Researcher: The target is a STAS domain-containing protein from Enterobacterales.

Target sequence: MSASLRFEKKGDTLFFQGSLDRETLLPAWQQRKTLLADINSIDISALDHIDSTGLALFVHYKAQVEAENRPLKIIGVSERFQTLITLYDLDNIMNIA

Starting minibinder sequence: SMYEAIIAFLRKVLQKYKRLVRTSGGVDKARYREPKNSLEILIEVLEIMHGEEVAADEEENNQ

A model of the two together, with the target as the first chain:
């Protein structure tokens, strides 16, 4: 019954699929340096579920890439993801396209 | 750092929700409690991630 998370880089975009939460995030966290290298976009259109733990991952990704003086856009934002962003007044910080 | 600024910002949002829960009754109290609890988890996870990043940076600087 465990949810699963899949992610892969295609060109300059990192794609996420499935569920992102406390039980699934660890591989994406552990591989963050490799996953974030040379990308400018994260596409979450295929993400079925995200919670506050998953949101923390993307906040960290954003901060890490911006510390490298690179822009990072999050595209394919679902209503649920937008709701979390709006709920916590994160709209300006997350640079959602 | 930008990461620390985001955590400080979210702590202020958390104080808003704590006040809403404290001053609301009935259905509204439950409605505010869920986002408050989720925000506490978000901040906790961000603090853990930040601690791991600071530790990694210290190791890099020692080399």
């Amino acid at each position: 019954m465990s949810a699963s998370l899949r992610f892969e880089k295609k060109g300059d975009t990192l794609f996420f699929q499935g569920s992102l939460d406390r039980e699934t995030l660890l591989p994406a966290w552990q591989q963050r340096k490799t996953l974030l290298a040379d990308i400018n976009s994260i596409d979450i259109s295929a993400l079925d579920h995200i919670d506050s733990t998953g949101l923390a991952l993307f906040v960290h990704y954003k901060a890490q890439v911006e510390a490298e003086n690179r822009p990072l856009k999050i595209i394919g934002v679902s209503e649920r993801f937008q709701t979390l962003i709006t709920l916590y007044d994160l709209d300006n910080i997350m640079n959602i396209a | 750092s930008m990461y620390e600024a985001i955590i400080a910002f979210l702590r202020k949002v958390l104080q808003k929700y704590k006040r809403l829960v404290r001053t609301s009754g009935g259905v509204d109290k439950a409605r505010y409690r869920e986002p408050k609890n989720s925000l506490e988890i978000l901040i906790e996870v961000l603090e853990i991630m930040h601690g791991e990043e600071v530790a990694a940076d210290e190791e890099e600087n020692n080399q």

Modeller: All structures and outcomes here are predicted rather than measured, so real binding may differ.

Researcher: Rate Ser38→Thr with Ile41→Tyr as a modification to the binder.

Modeller: Harmful to binding, most likely. In the binder's second helix, Ser38 makes a backbone hydrogen bond with the target's Ser52, while Ile41 only grazes target residues Ser52 and Thr53. The mutant has no reliable placement, so its contacts are unknown. Both swaps add bulk and may crowd this patch, but neither can be blamed alone. The starting design remains the current lead.

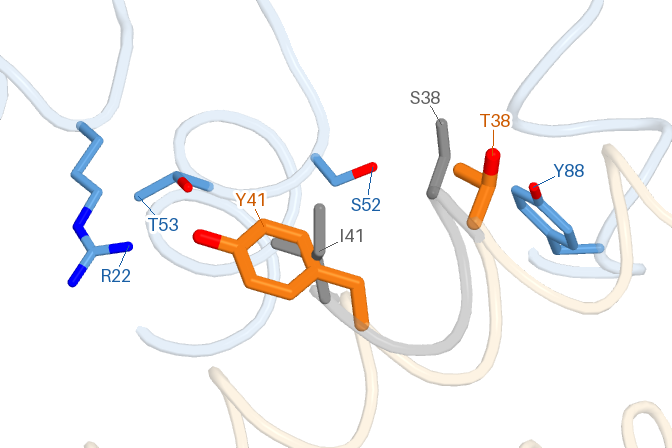
Binder swaps Ser38→Thr and Ile41→Tyr, with old side chains in gray, new ones in orange, and target residues Arg22, Ser52, Thr53 and Tyr88 in blue. Each close-up shows one of several predicted models, with close polar atoms joined by dashes; the text follows the consensus of the predictions, so the two can differ.

Researcher: Should I expect Leu42→Phe with Met49→Ser to leave binding intact, or change it?

Modeller: Expect a change, much for the worse. On the binder's second helix, Leu42 rests against the target's Leu55, Ala56 and Tyr88, and Met49 against the target's Trp29, Ala56 and Leu57. No convincing complex emerges for the mutant. Phenylalanine may be too bulky for one site, or serine too small and polar for the other, or both.

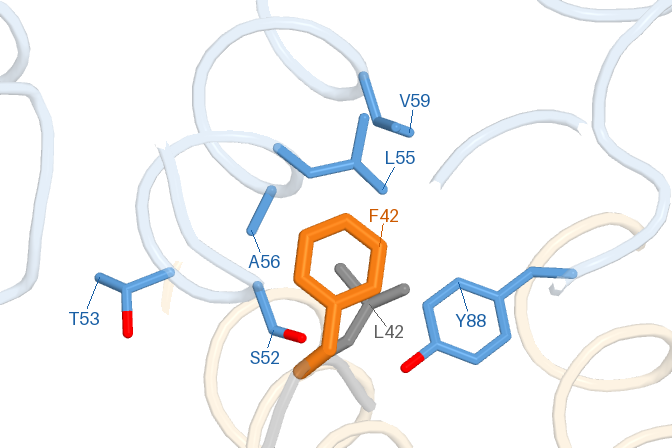
Binder swap Leu42→Phe, overlaid on the earlier design's pose, with target residues including Leu55, Ala56 and Tyr88.

Researcher: True or false: Ile41→Glu strengthens binding to the target.

Modeller: False; predicted binding is essentially unchanged. Where isoleucine hardly reaches the target, glutamate forms a salt bridge with its Arg22 and hydrogen bonds with its Ser52 and Thr53. The cost of pulling these polar groups out of water may cancel the gain. The current lead keeps Ile41.

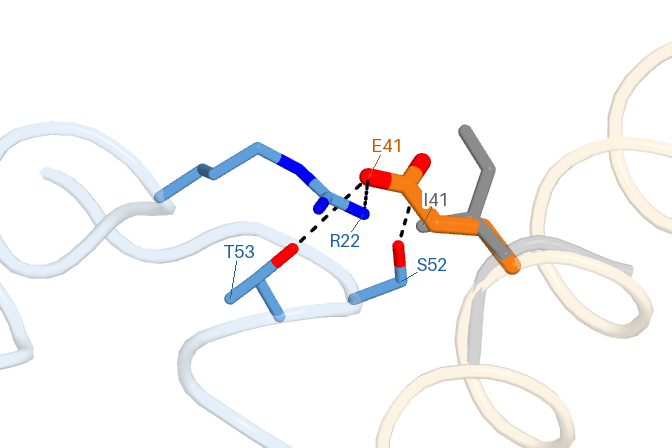
Binder swap Ile41→Glu with target residues Arg22, Ser52 and Thr53.

Researcher: Might the mutant with Met2→Arg and Thr23→Ser be expected to bind more poorly?

Modeller: No; predicted binding is similar. Both sit in the binder's first helix. Met2 lies against the target's Glu66, and arginine turns that contact into a salt bridge, perhaps too exposed to water to add much. Binder position 23 has no lasting target contact with either side chain. Neither swap is kept.

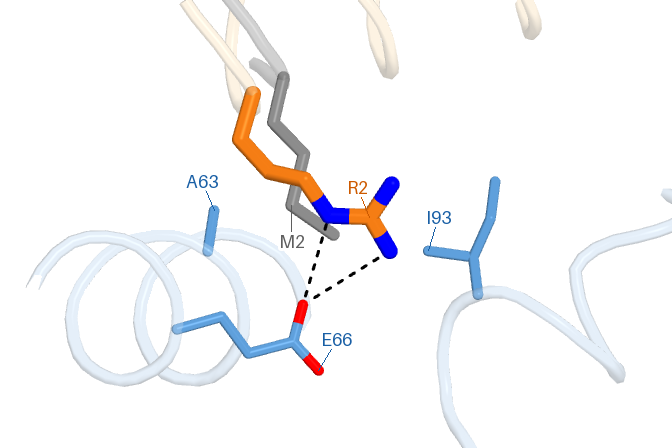
Binder swap Met2→Arg with target residues Ala63, Glu66 and Ile93.

Researcher: Identify the impact of Met49→Glu on binding strength.

Modeller: Predicted binding strength decreases sharply. Methionine covers a hydrophobic patch formed by the target's Trp29, Ala56 and Leu57, and with glutamate the binder cannot be placed with confidence. Burying a charge against these residues is probably costly. Because this swap comes alone, it points directly to the importance of binder position 49.

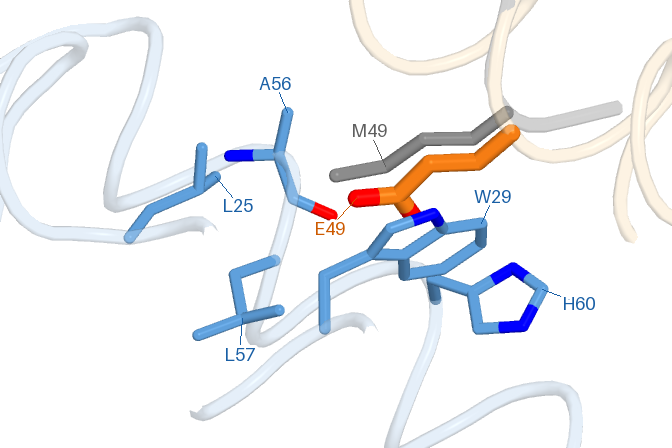
Binder swap Met49→Glu, overlaid on the earlier design's pose, with target residues including Trp29, Ala56 and Leu57.

Researcher: Indicate whether Val45→Trp with Leu46→Tyr raises, lowers, or preserves binding.

Modeller: Lowers it, in the prediction. These neighbours on the binder's second helix both touch the target's Ala56, with Val45 also reaching target Thr53 and Leu46 target Val59. How the mutant would sit is uncertain. Alanine lets another helix approach closely, so large aromatic rings may hold the helices apart, though the swaps' separate effects are unknown.

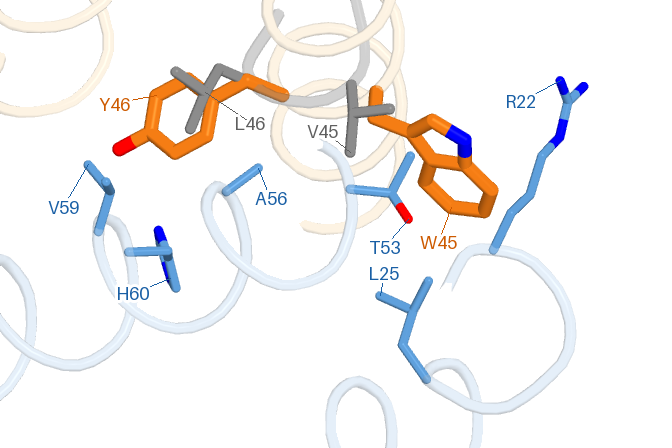
Binder swaps Val45→Trp and Leu46→Tyr with target residues including Thr53, Ala56 and Val59.

Researcher: Rate Ile6→Thr with Phe9→Leu as a modification.

Modeller: Very harmful, most likely. From the binder's first helix, Ile6 meets the target's Val59 and Ile93, and Phe9 covers the target's Asp89, Leu90 and Ile93. The mutant yields no trustworthy arrangement. Threonine adds polarity and leucine offers less surface, so the pair plausibly erodes a largely hydrophobic contact.

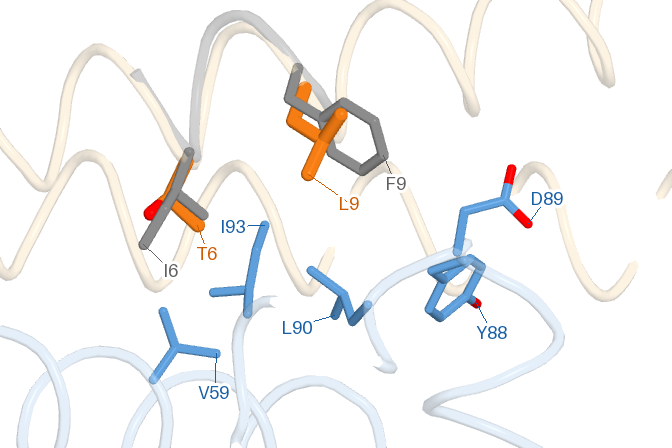
Binder swaps Ile6→Thr and Phe9→Leu, overlaid on the earlier design's pose, with target residues including Val59, Leu90 and Ile93.

Researcher: Should I expect Leu10→Ala to leave binding intact, or change it?

Modeller: Expect a change for the worse. Leu10, in the binder's first helix, leans on the target's Leu90. The mutant's contacts cannot be read reliably, but alanine's methyl group is probably too short to fill the space that leucine leaves.

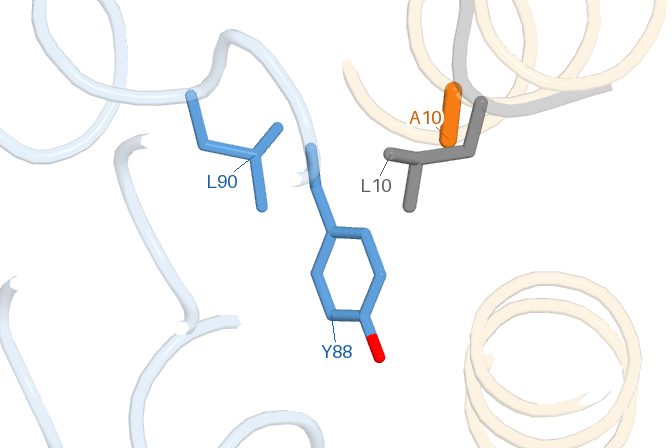
Binder swap Leu10→Ala with target residues Tyr88 and Leu90.

Researcher: True or false: Ile41→His with Leu46→Val strengthens binding.

Modeller: False; modelled binding gets weaker. The binder's Ile41 only brushes the target, whereas its Leu46 fits against target residues Ala56 and Val59. The mutant has no dependable bound structure. Valine is shorter and less suited to helices, which makes it a reasonable suspect, but histidine may contribute too.

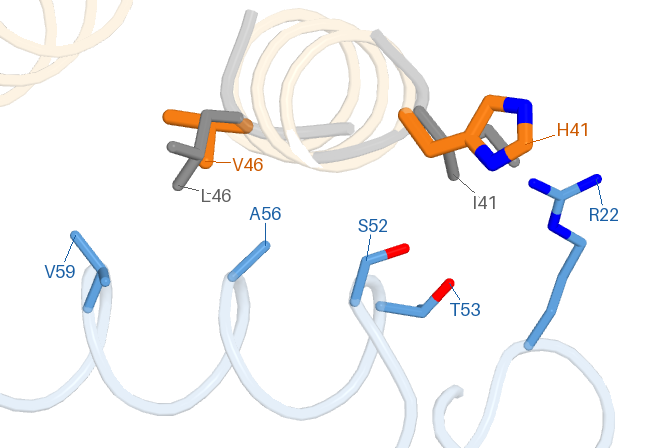
Binder swaps Ile41→His and Leu46→Val with target residues including Ser52, Thr53, Ala56 and Val59.

Researcher: Might the Glu53→Thr mutant be expected to bind more poorly?

Modeller: No; binding is expected to be similar. Glu53, in the binder's second helix, forms a salt bridge with the target's Arg32, and both touches and hydrogen-bonds to the target's His60. Threonine merely skims those residues and target Trp29. This suggests that glutamate's interactions bring little net benefit. The starting design is still the current lead.

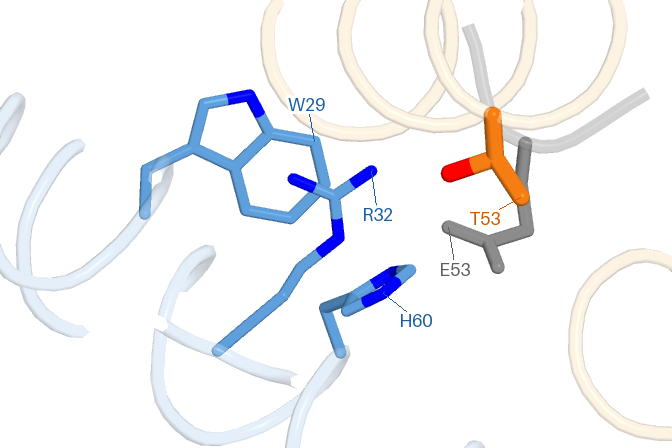
Binder swap Glu53→Thr with target residues Trp29, Arg32 and His60.

Researcher: Identify the impact of Glu53→Gln on binding strength.

Modeller: Predicted binding strength increases. Glutamine replaces the salt bridge to the target's Arg32 with a hydrogen bond, and stays against the target's His60 without hydrogen-bonding to it. A neutral amide has glutamate's reach, which threonine lacks, and may be easier to bury partly than a charge. This mutant becomes the current lead.

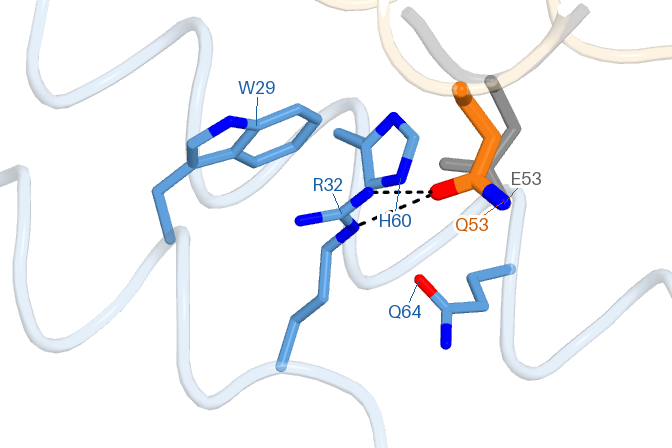
Binder swap Glu53→Gln with target residues Trp29, Arg32, His60 and Gln64.

Researcher: Indicate whether Pro35→Leu with Val45→Met raises, lowers, or preserves binding.

Modeller: Raises it, by prediction. Both positions, in the binder's second helix, keep their partners: 35 touches the target's Leu87 and makes a backbone hydrogen bond with its Tyr88, while 45 lies on target residues Thr53 and Ala56. The contacts therefore don't explain the gain. Longer nonpolar side chains may fit more snugly, but neither swap can take the credit alone. Both join Gln53 in the current lead.

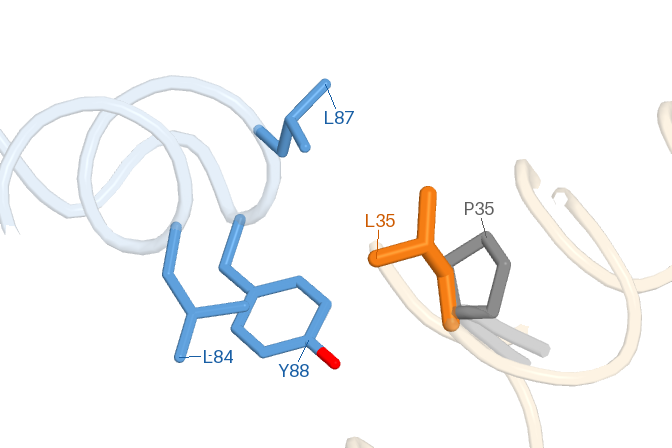
Binder swap Pro35→Leu with target residues Leu84, Leu87 and Tyr88.

Researcher: Rate Ser38→Ala as a modification.

Modeller: Neutral, most likely. The backbone hydrogen bond with the target's Ser52 persists with alanine, so the binder's serine hydroxyl appears dispensable here. The current lead keeps Ser38.

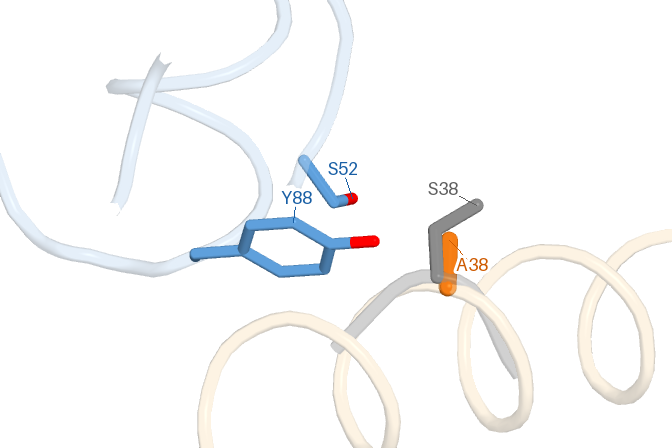
Binder swap Ser38→Ala with target residues Ser52 and Tyr88.

Researcher: Should I expect Gln53→Phe to leave binding intact, or change it?

Modeller: Expect it to change for the worse. Phenylalanine still touches the target's His60 but cannot keep glutamine's hydrogen bond to target Arg32. The binder's Tyr3 also loses a hydrogen bond that it makes to His60 in the current lead. Since threonine is tolerated in place of glutamate with little contact, the ring may be disturbing its surroundings as well as removing a bond. Gln53 stays.

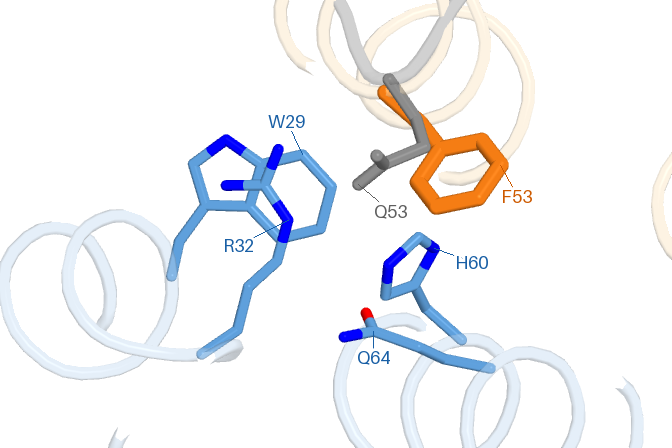
Binder swap Gln53→Phe with target residues Trp29, Arg32, His60 and Gln64.

Researcher: True or false: Tyr3→Glu strengthens binding.

Modeller: True, predicted binding improves greatly. Near the start of the binder's first helix, Tyr3 hydrogen-bonds to the target's His60 and lies against both it and target Ala63. Glutamate keeps the His60 interactions and gives up Ala63. A carboxylate may partner histidine better than a bulky phenol does, though the contacts alone don't account for so large a gain. Glu3 enters the current lead.

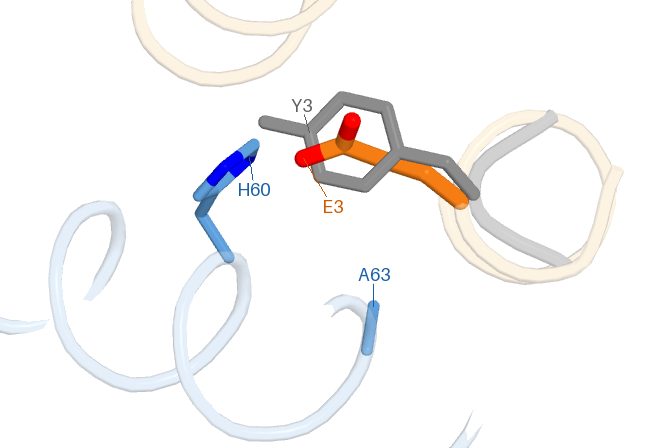
Binder swap Tyr3→Glu with target residues His60 and Ala63.

Researcher: Might the mutant with Arg31→Tyr and Asn61→Glu be expected to bind more poorly?

Modeller: No; computed binding is about the same. These residues lie toward opposite ends of the binder's second helix, and neither contacts the target consistently. Tyrosine just reaches the target's Leu87, and glutamate finds no steady partner. Neither swap is carried forward.

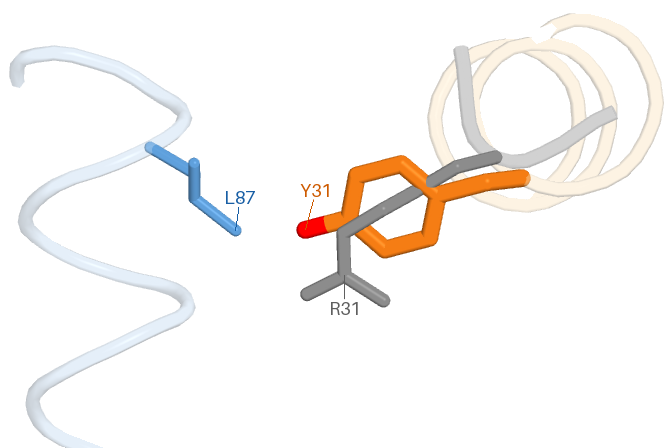
Binder swap Arg31→Tyr with target residue Leu87.

Researcher: Identify the impact of Leu42→His on binding strength.

Modeller: Predicted binding strength falls steeply. The binder's Leu42 nestles among the target's Leu55, Ala56 and Tyr88, and with histidine no credible placement emerges. A flat, polar ring probably matches this hydrophobic site poorly in both shape and chemistry. The current lead keeps leucine.

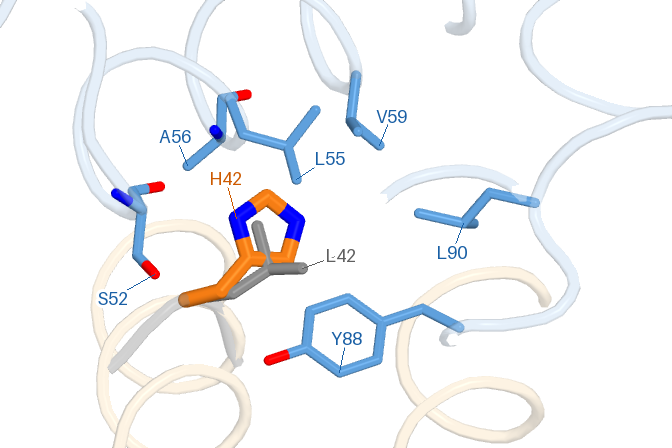
Binder swap Leu42→His, overlaid on the earlier design's pose, with target residues including Leu55, Ala56 and Tyr88.

Researcher: Which design ranks best overall?

Modeller: The one carrying Tyr3→Glu, Pro35→Leu, Val45→Met and Glu53→Gln. Its predicted binding is far better than the starting design's, and its interface is modelled with confidence.

Its sequence: SMEEAIIAFLRKVLQKYKRLVRTSGGVDKARYRELKNSLEILIEMLEIMHGEQVAADEEENNQ

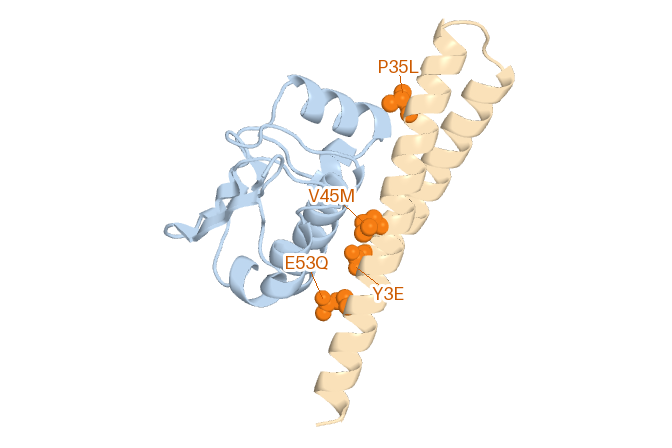
The whole final complex, with the target in pale blue, the binder in pale orange, and side chains that differ from the start as orange spheres.

Researcher: What does this target want from a binder?

Modeller: The predictions favor a hydrophobic face spread across both binder helices. On the second, Leu42, Leu46 and Met49 cover the target's Trp29, Tyr88 and the helix around its Ala56. On the first, Ile6, Phe9 and Leu10 meet the target's Val59, Leu90 and Ile93. Single swaps support the importance of binder positions 10, 42 and 49, while the evidence for the others comes from pairs. Leucine at binder position 35 and methionine at 45 are likewise favored as a pair.

Near the target's His60 and Arg32, the predictions favor polar side chains with some reach: glutamate at binder position 3 and glutamine at 53, each ranking above the aromatic alternative tried there. New salt bridges from binder positions 2 and 41 bring no clear predicted gain.

They argue against polar or charged groups in the hydrophobic face, against shortening its side chains, and against mutants that put large rings next to the target's Ala56.